Target, a DUF982 domain-containing protein from Mesorhizobium: MHWFNPPVSVKTDRPGRTYGVNHVEGAAEEFMKWPNRGPKWKIQACVDAFEDRVTPQDVRAAFEAAAEEEGML

Starting antibody Fv, with heavy (HC) and light (LC) chains each numbered sequentially: VH: QVQLVQSGAEVKKPGASVKVSCKASGYTFTDHFMHWVRQAPGQGLEWVGWINPNTGSTFYAQKFRGRVTMTRDTSISTAYMELSRLRSDDTAVYYCARLDNDDGGYYLGYWGRGTLVTVSS VL: QAVLTQPPSVSGAPGQRVTISCTGSSSNSGGLLFVHWYQQLPGTAPKLLIYGNNNRPSGVPDRFSGSKSGTSASLAITGLQAEDEADYYCQSPDLSLLEQVFGGGTQLTVL

This is the structural model for those sequences.
Amino acid sequence: MHWFNPPVSVKTDRPGRTYGVNHVEGAAEEFMKWPNRGPKWKIQACVDAFEDRVTPQDVRAAFEAAAEEEGML
Amino acid sequence: QVQLVQSGAEVKKPGASVKVSCKASGYTFTDHFMHWVRQAPGQGLEWVGWINPNTGSTFYAQKFRGRVTMTRDTSISTAYMELSRLRSDDTAVYYCARLDNDDGGYYLGYWGRGTLVTVSS
Amino acid sequence: QAVLTQPPSVSGAPGQRVTISCTGSSSNSGGLLFVHWYQQLPGTAPKLLIYGNNNRPSGVPDRFSGSKSGTSASLAITGLQAEDEADYYCQSPDLSLLEQVFGGGTQLTVL
């Protein structure tokens, strides 16, 4: 696993419930579920981390920004 | 006990459409994505796409874009998959499957029994 | 359509160990994400067997195990039994297609 800290808490489909995403693999799977995919939607950051071009912590930053844009925080 | 009860077998002509239903029970229908997977006779599993029943949002495999439509009716906890402009190689069993999640990622935890769709001239 | 590569068939005698490989293609570059395994007994729907590379859901015997290394995953079955005769599929997401991808399937025969 390509871990990052602290977790990014994202909304689930259950009202009032959140899920803590703490690795690049989980972030990639969340990206795949999001329908709007605005300008900050960057699944490429996950691919880059798997290939050691960016760090897991760089993914965390990109993922949190994308989650905010998607309305998932 | 989670159950996914699918509609009965269908026989169609080439060029027609088919709509398969999947009624969910034993859980909150809107809490889990529903996936559709098909299997031609004697062949492997082929992913068709998903629907988020909470929002109605969908995503389809590239192979099916333009011919598949996934919908749901939350009042009766039922997902639907409609495939249009059928051809003989669409003959398959069509499964619905519930998406589950935990620390092990996203996986298809519960499956319907399948609906055989036969397309013959 | 992208496909995860599995051997088409494997066989073993009762009591033996068999393994089934699952390998990502170059379109799955960066390696496999979580790999899940499904068992399909003849005439039935697929059933979840292993999820998240190596987790067994309740009711799956501990003679089934999974592992993952890089772009490859493996399902191992020890103490092979007649009822294990089935088709086995691996599944993982493809990040370039944004799709779920199954392996081509492996037919296990118990001799």
């Amino acid at each position: 696993m390509h871990w990052f800290n602290p977790p990014v808490s994202v909304k689930t489909d259950r009202p009032g419930r959140t899920y803590g995403v703490n690795h690049v693999e989980g972030a990639a799977e969340e990206f795949m579920k999001w329908p709007n995919r605005g300008p900050k939607w960057k699944i490429q950051a996950c691919v880059d981390a798997f290939e050691d071009r960016v760090t897991p912590q760089d993914v965390r930053a990109a993922f949190e920004a994308a989650a905010e844009e998607e309305g998932m925080l | 006990q989670v159950q996914l009860v699918q509609s009965g077998a269908e026989v169609k002509k080439p060029g027609a459409s088919v709509k398969v239903s999947c009624k969910a029970s034993g859980y909150t229908f809107t809490d889990h994505f529903m996936h559709w997977v098909r299997q031609a006779p004697g062949q492997g599993l082929e992913w068709v796409g998903w629907i988020n029943p909470n929002t109605g949002s969908t995503f389809y495999a590239q192979k099916f874009r333009g011919r598949v439509t996934m919908t749901r009716d939350t009042s009766i906890s039922t997902a639907y998959m409609e495939l249009s402009r059928l051809r003989s190689d669409d003959t398959a069993v069509y499964y619905c499957a519930r998406l589950d999640n935990d620390d092990g990622g996203y996986y298809l935890g519960y499956w319907g029994r399948g609906t055989l769709v036969t397309v013959s001239s | 359509q992208a496909v995860l590569t599995q051997p088409p068939s494997v066989s073993g005698a009762p009591g033996q160990r068999v393994t089934i490989s699952c390998t990502g293609s170059s379109s799955n570059s960066g390696g496999l994400l979580f790999v899940h395994w499904y068992q399909q007994l003849p005439g039935t729907a697929p059933k979840l067997l292993i999820y998240g590379n190596n987790n067994r859901p309740s009711g799956v015997p501990d003679r089934f195990s999974g592992s993952k290394s890089g772009t490859s995953a493996s399902l191992a079955i020890t103490g092979l039994q007649a009822e294990d005769e089935a088709d086995y599929y691996c599944q993982s997401p493809d990040l370039s297609l944004l799709e779920q991808v199954f392996g081509g399937g492996t037919q296990l025969t118990v001799l």

All structures and changes in binding described here are computed predictions, and none has been checked by experiment.

## Candidate 1

Changing LC leucine 95 to phenylalanine gives much lower predicted affinity than the starting design, which remains the incumbent. The leucine rests against target Ala28, Met32 and Val47. A rigid ring may suit this hydrophobic patch less well, but the candidate cannot be placed reliably.

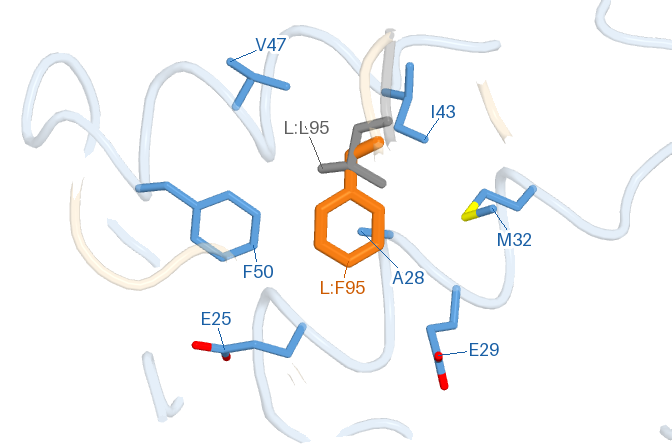
LC leucine 95 to phenylalanine near target Ala28, Met32 and Val47, with the old side chain gray, the new one orange and target residues blue. Throughout, dashed lines are the polar contacts of just the one model drawn; the description keeps to bonds found in a majority of the models.

## Candidate 2

HC glycine 105 to tyrosine is strongly disfavored by the calculation. This CDR-H3 glycine only grazes target Glu29. The loop may need its small size or flexibility, though there is no dependable pose to confirm that.

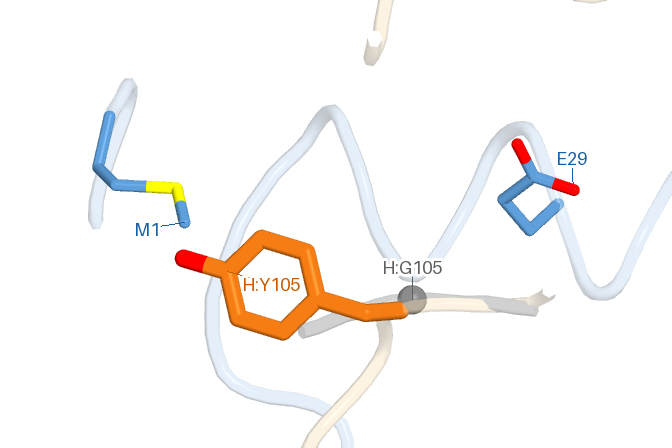
HC glycine 105 to tyrosine, with target Met1 and Glu29.

## Candidate 3

With LC aspartate 94 to leucine, predicted affinity is far lower. The aspartate hardly reaches target Met32 and the new pose is uncertain, so direct contacts do not explain the loss.

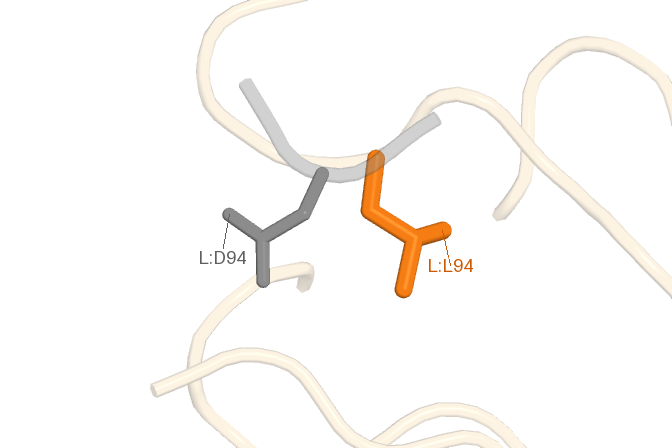
LC aspartate 94 to leucine, overlaid on the incumbent's pose, with no target residue close enough to draw.

## Candidate 4

Together, HC tyrosine 106 to leucine and LC leucine 33 to lysine are heavily disfavored. The tyrosine lies against target Glu29, Glu30 and Lys33, hydrogen bonding to the last two, while LC Leu33 meets target Glu25 and Phe50. Losing the hydroxyl or adding charge beside a hydrophobic contact could each hurt, but no trustworthy pose emerges.

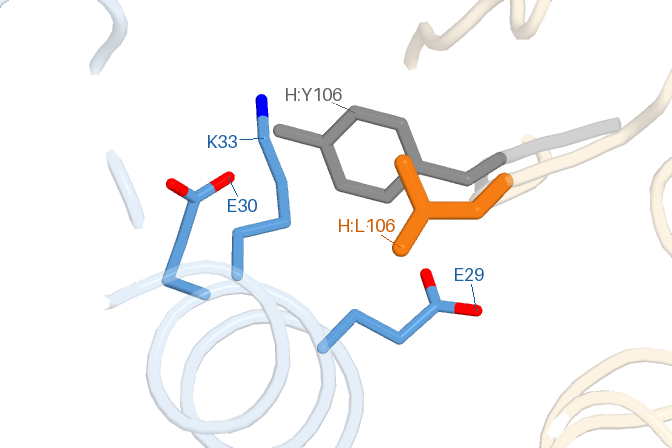
HC tyrosine 106 to leucine, overlaid on the incumbent's pose, with target Glu29, Glu30 and Lys33.

## Candidate 5

HC serine 57 to tyrosine and LC glutamate 99 to glutamine leave predicted affinity essentially unchanged, and neither is kept. The tyrosine touches target Pro35 as the serine does, and LC residue 99 still only skims target Met32.

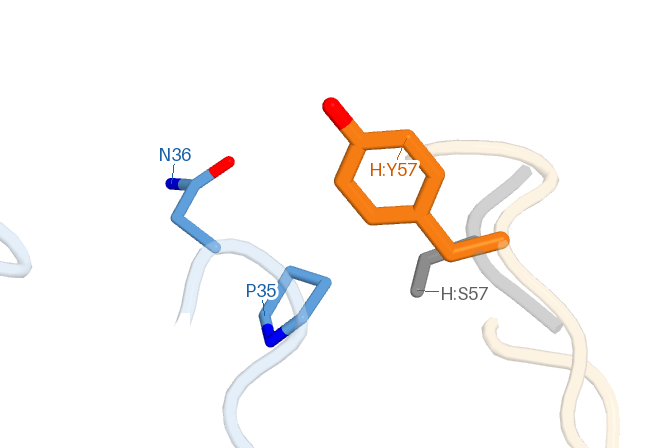
HC serine 57 to tyrosine, with target Pro35 and Asn36.

## Candidate 6

Pairing HC phenylalanine 33 to glutamate with HC tyrosine 106 to arginine sharply lowers predicted affinity. Both rings contact target Lys33 in the incumbent, and the phenylalanine also meets target Asp13. Two charges replace these aromatic contacts, but the resulting pose is unreliable and the effects cannot be separated.

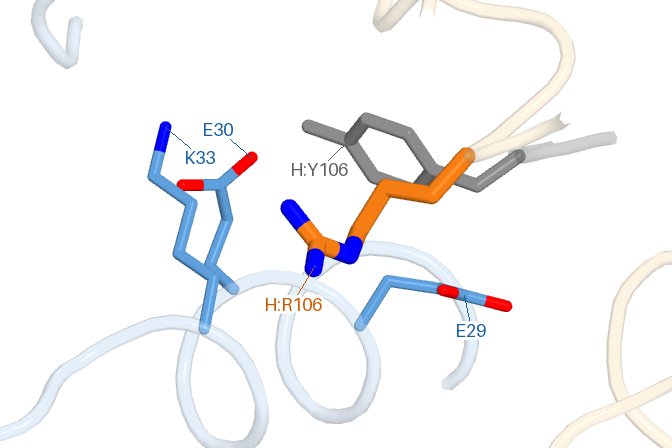
HC tyrosine 106 to arginine, with target Glu29, Glu30 and Lys33.

## Candidate 7

HC aspartate 102 to threonine is about neutral in the calculation, so the incumbent stays. The aspartate's marginal contact with target Tyr19 leaves little to lose, and the threonine finds no lasting partner.

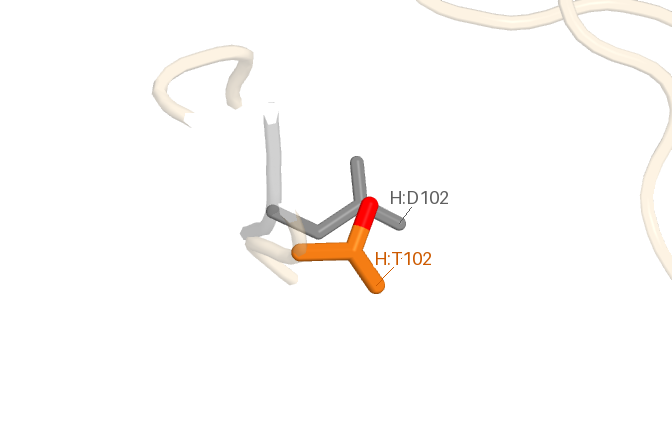
HC aspartate 102 to threonine, with no target residue close enough to draw.

## Candidate 8

Changing HC aspartate 31 to asparagine makes predicted affinity much lower. The aspartate sits against target Arg14. Asparagine keeps the shape but drops the charge, suggesting that electrostatic attraction matters here, although its own placement is uncertain.

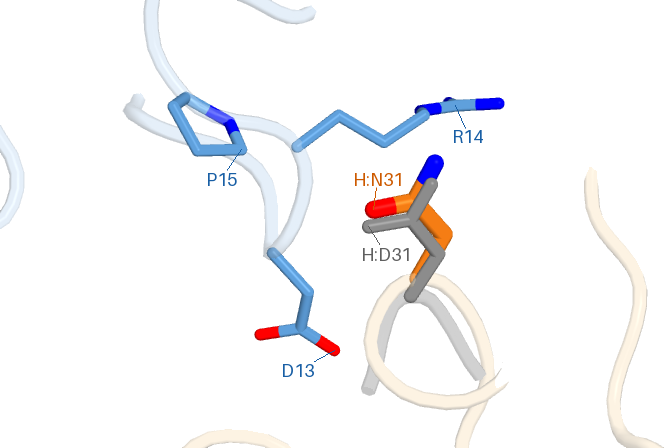
HC aspartate 31 to asparagine, with target Asp13, Arg14 and Pro15.

## Candidate 9

LC serine 29 to isoleucine and LC glycine 30 to proline make no clear difference to predicted affinity and are dropped. Neither original residue has a steady partner, whereas the isoleucine reaches target Val47 and the proline target Phe50. Added hydrophobic contact alone is apparently not enough.

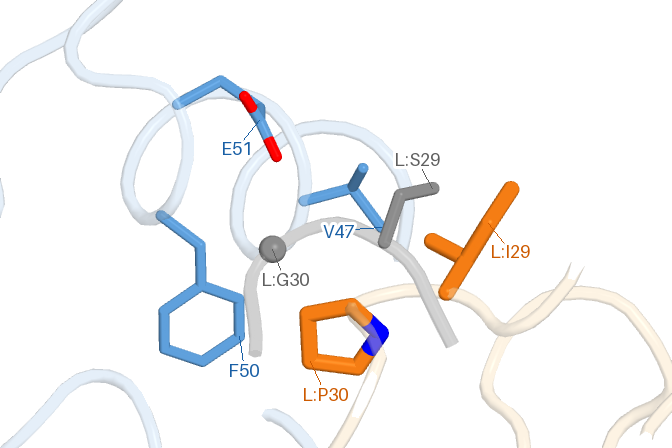
LC serine 29 to isoleucine and glycine 30 to proline, with target Val47, Phe50 and Glu51.

## Candidate 10

HC phenylalanine 33 to histidine and HC leucine 99 to glutamate give much higher predicted affinity, making this the incumbent. Where the phenylalanine simply leans on target Asp13 and Lys33, the histidine hydrogen bonds to both. HC position 99, previously unengaged, forms a salt bridge with target Lys33, despite the like charge of target Asp13 nearby.

Supplying polar partners for these charges probably explains the gain, which belongs to the pair. Elsewhere, LC Ser29 gains a hydrogen bond to target Glu51 and LC Phe34 a backbone bond with target Glu29, while CDR-H2 loses contact with target Pro35 and Arg37.

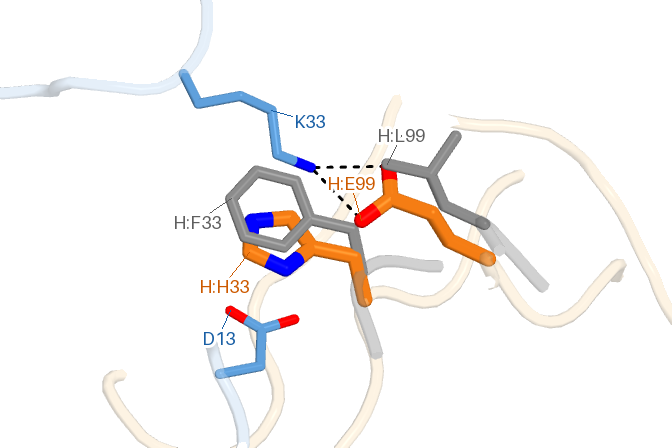
HC phenylalanine 33 to histidine and leucine 99 to glutamate, with target Asp13 and Lys33.

## Candidate 11

HC tyrosine 106 to serine is disfavored against the new incumbent. Serine hydrogen bonds to target Lys33 but gives up the tyrosine's bonds with target Glu29 and Glu30 and its ring contacts. HC His33 also lets go of target Lys33. A short side chain seems unable to span this stretch of helix.

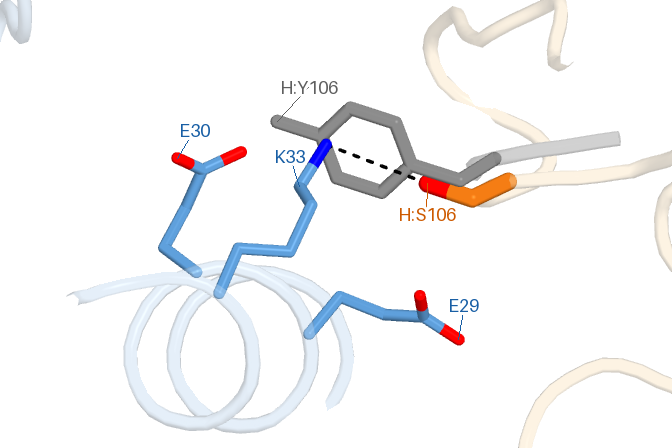
HC tyrosine 106 to serine, with target Glu29, Glu30 and Lys33.

## Candidate 12

With HC phenylalanine 29 to leucine and HC phenylalanine 59 to glutamate, predicted affinity is higher, and both edits carry forward. At HC position 59, a glancing contact with target Arg37 becomes a salt bridge. That is the likelier cause, since HC position 29 has no steady target contact either way, but neither edit is tested alone.

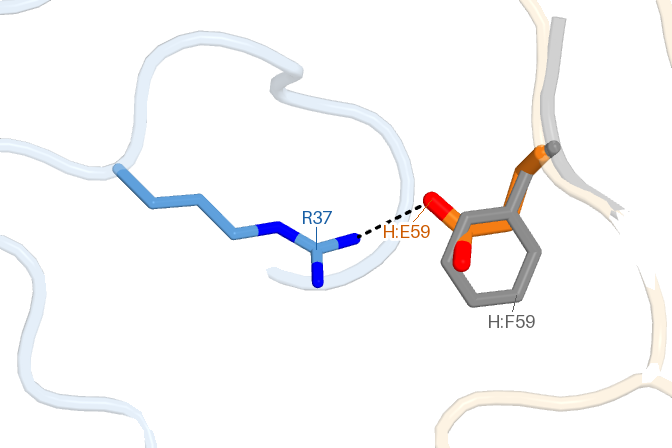
HC phenylalanine 59 to glutamate, with target Arg37.

## Candidate 13

HC aspartate 103 to isoleucine plus HC tyrosine 106 to glutamate is strongly disfavored. The glutamate forms a salt bridge with target Lys33 but loses the hydrogen bond to target Glu30, and repulsion from target Glu29 and Glu30 may outweigh the bridge. The isoleucine, like the aspartate, stays at the fringe near target Tyr19.

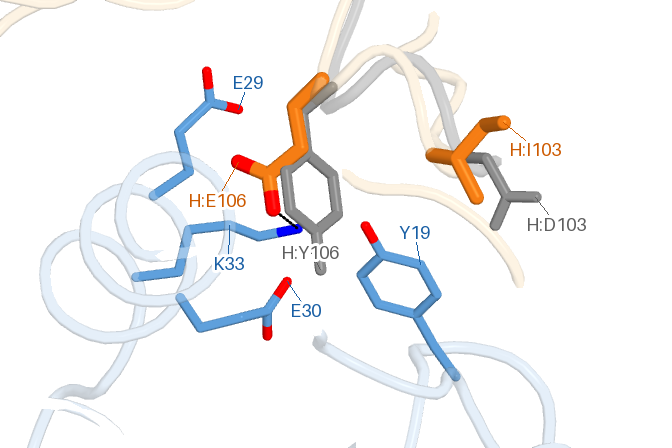
HC aspartate 103 to isoleucine and tyrosine 106 to glutamate, with target Tyr19, Glu29, Glu30 and Lys33.

## Candidate 14

Combining HC histidine 32 to lysine with HC tyrosine 106 to arginine leaves predicted affinity far lower. The arginine turns the hydrogen bond with target Glu30 into a salt bridge but approaches the positive target Lys33. This mixed patch may penalize either charge. HC residue 32 only brushes target Asp13 before and after, though its edit could contribute.

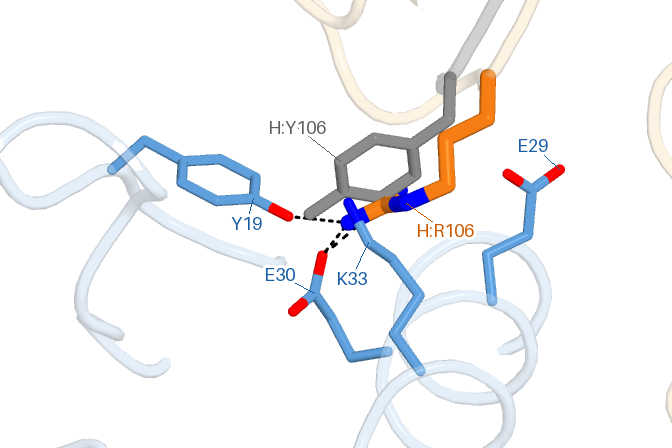
HC tyrosine 106 to arginine, with target Tyr19, Glu29, Glu30 and Lys33.

## Candidate 15

LC serine 29 to lysine and LC aspartate 94 to leucine are heavily disfavored by the calculation. The lysine turns a faint contact with target Glu51 into a salt bridge, but the leucine has no steady partner and the antibody adopts a different pose. The leucine edit, costly by itself in candidate 3, is the main suspect.

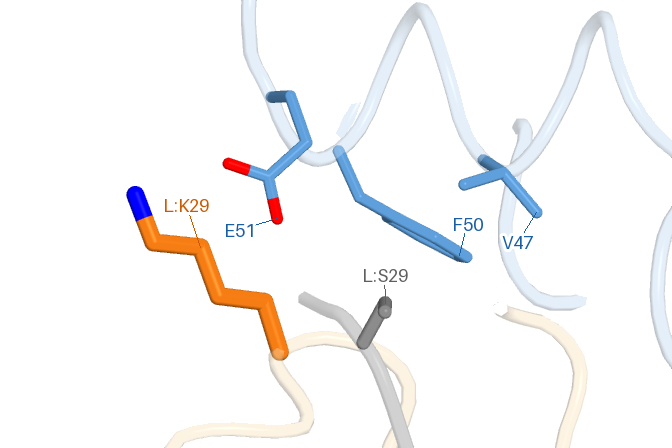
LC serine 29 to lysine, with target Val47, Phe50 and Glu51.

## Candidate 16

HC tyrosine 106 to asparagine with LC leucine 95 to phenylalanine yields much lower predicted affinity. The asparagine hydrogen bonds to target Glu29 and Lys33 but loses target Glu30 and the ring's packing. The phenylalanine keeps the leucine's partners and adds target Val47, so lost contacts do not explain its earlier poor result. Either edit may be responsible here.

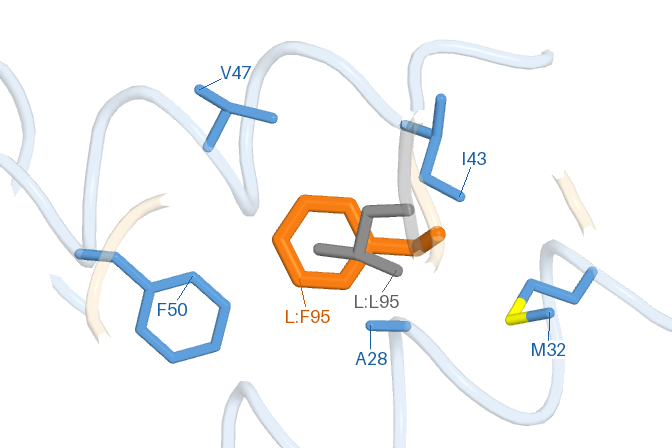
LC leucine 95 to phenylalanine, with target Ala28, Met32, Ile43, Val47 and Phe50.

## Candidate 17

HC asparagine 101 to glycine is favored by the calculation and joins the incumbent. The asparagine only skirts target Thr12 and Tyr19, whereas the glycine makes a backbone hydrogen bond with target Arg14. HC Asp31 and His32 also gain contacts with that arginine, and HC Asp102 settles against target Tyr19. Removing the side chain plausibly lets CDR-H3 fit more closely.

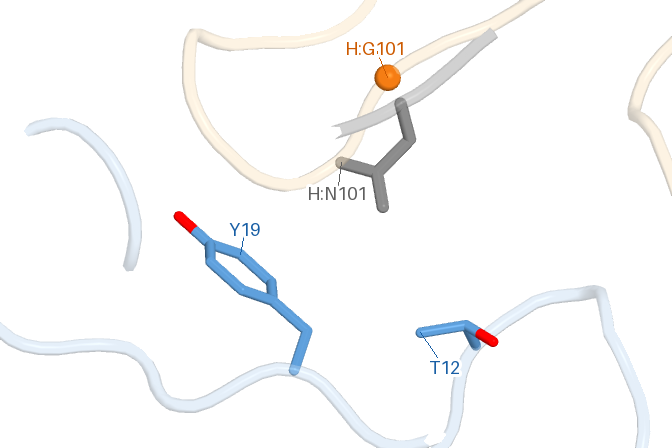
HC asparagine 101 to glycine, with target Thr12 and Tyr19.

## Candidate 18

Changing HC histidine 32 to glycine greatly lowers predicted affinity, and the incumbent stands. The histidine lies against target Arg14, which the glycine scarcely reaches, and HC Arg98 now sits near that like charge. These changes may outweigh new contacts from HC Asn54 to target Asp13 and Pro15.

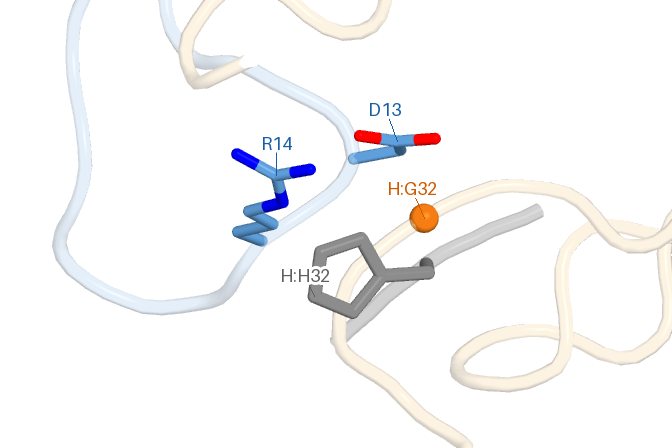
HC histidine 32 to glycine, with target Asp13 and Arg14.

## The resulting design

Candidate 17 is best overall, with much higher predicted affinity than the start. Its LC is unchanged, and its HC carries phenylalanine 29 to leucine, phenylalanine 33 to histidine, phenylalanine 59 to glutamate, leucine 99 to glutamate and asparagine 101 to glycine.

Final sequence: VH: QVQLVQSGAEVKKPGASVKVSCKASGYTLTDHHMHWVRQAPGQGLEWVGWINPNTGSTEYAQKFRGRVTMTRDTSISTAYMELSRLRSDDTAVYYCAREDGDDGGYYLGYWGRGTLVTVSS VL: QAVLTQPPSVSGAPGQRVTISCTGSSSNSGGLLFVHWYQQLPGTAPKLLIYGNNNRPSGVPDRFSGSKSGTSASLAITGLQAEDEADYYCQSPDLSLLEQVFGGGTQLTVL

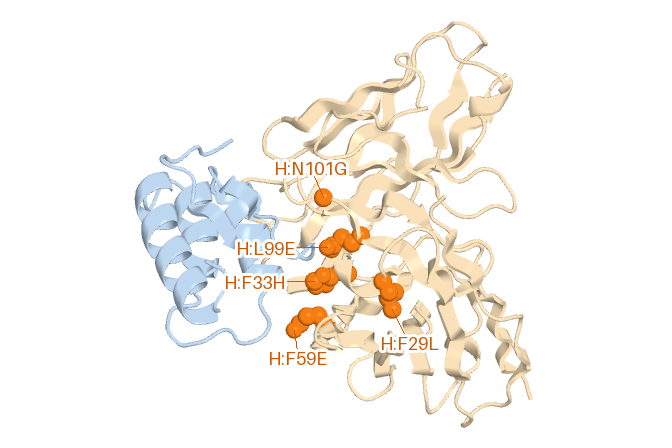
The final complex, with the target pale blue, the binder pale orange and side chains that differ from the start as orange spheres.

## What this target wants

The predictions favor polar HC partners for the target's charges: histidine at 33 and glutamate at 99 around target Asp13 and Lys33, and glutamate at 59 facing target Arg37. Around target Arg14, they favor HC Asp31, His32 and a small Gly101. At HC position 106, tyrosine's neutral, hydrogen-bonding ring appears best suited to the mixed charges of target Glu29, Glu30 and Lys33.

On the LC, the predictions favor keeping Leu33 and Leu95 against the hydrophobic surface around target Ala28 and Phe50. They argue against a ring at LC 95 or HC 105, a leucine in place of LC Asp94, and new salt bridges that come at the cost of HC Tyr106.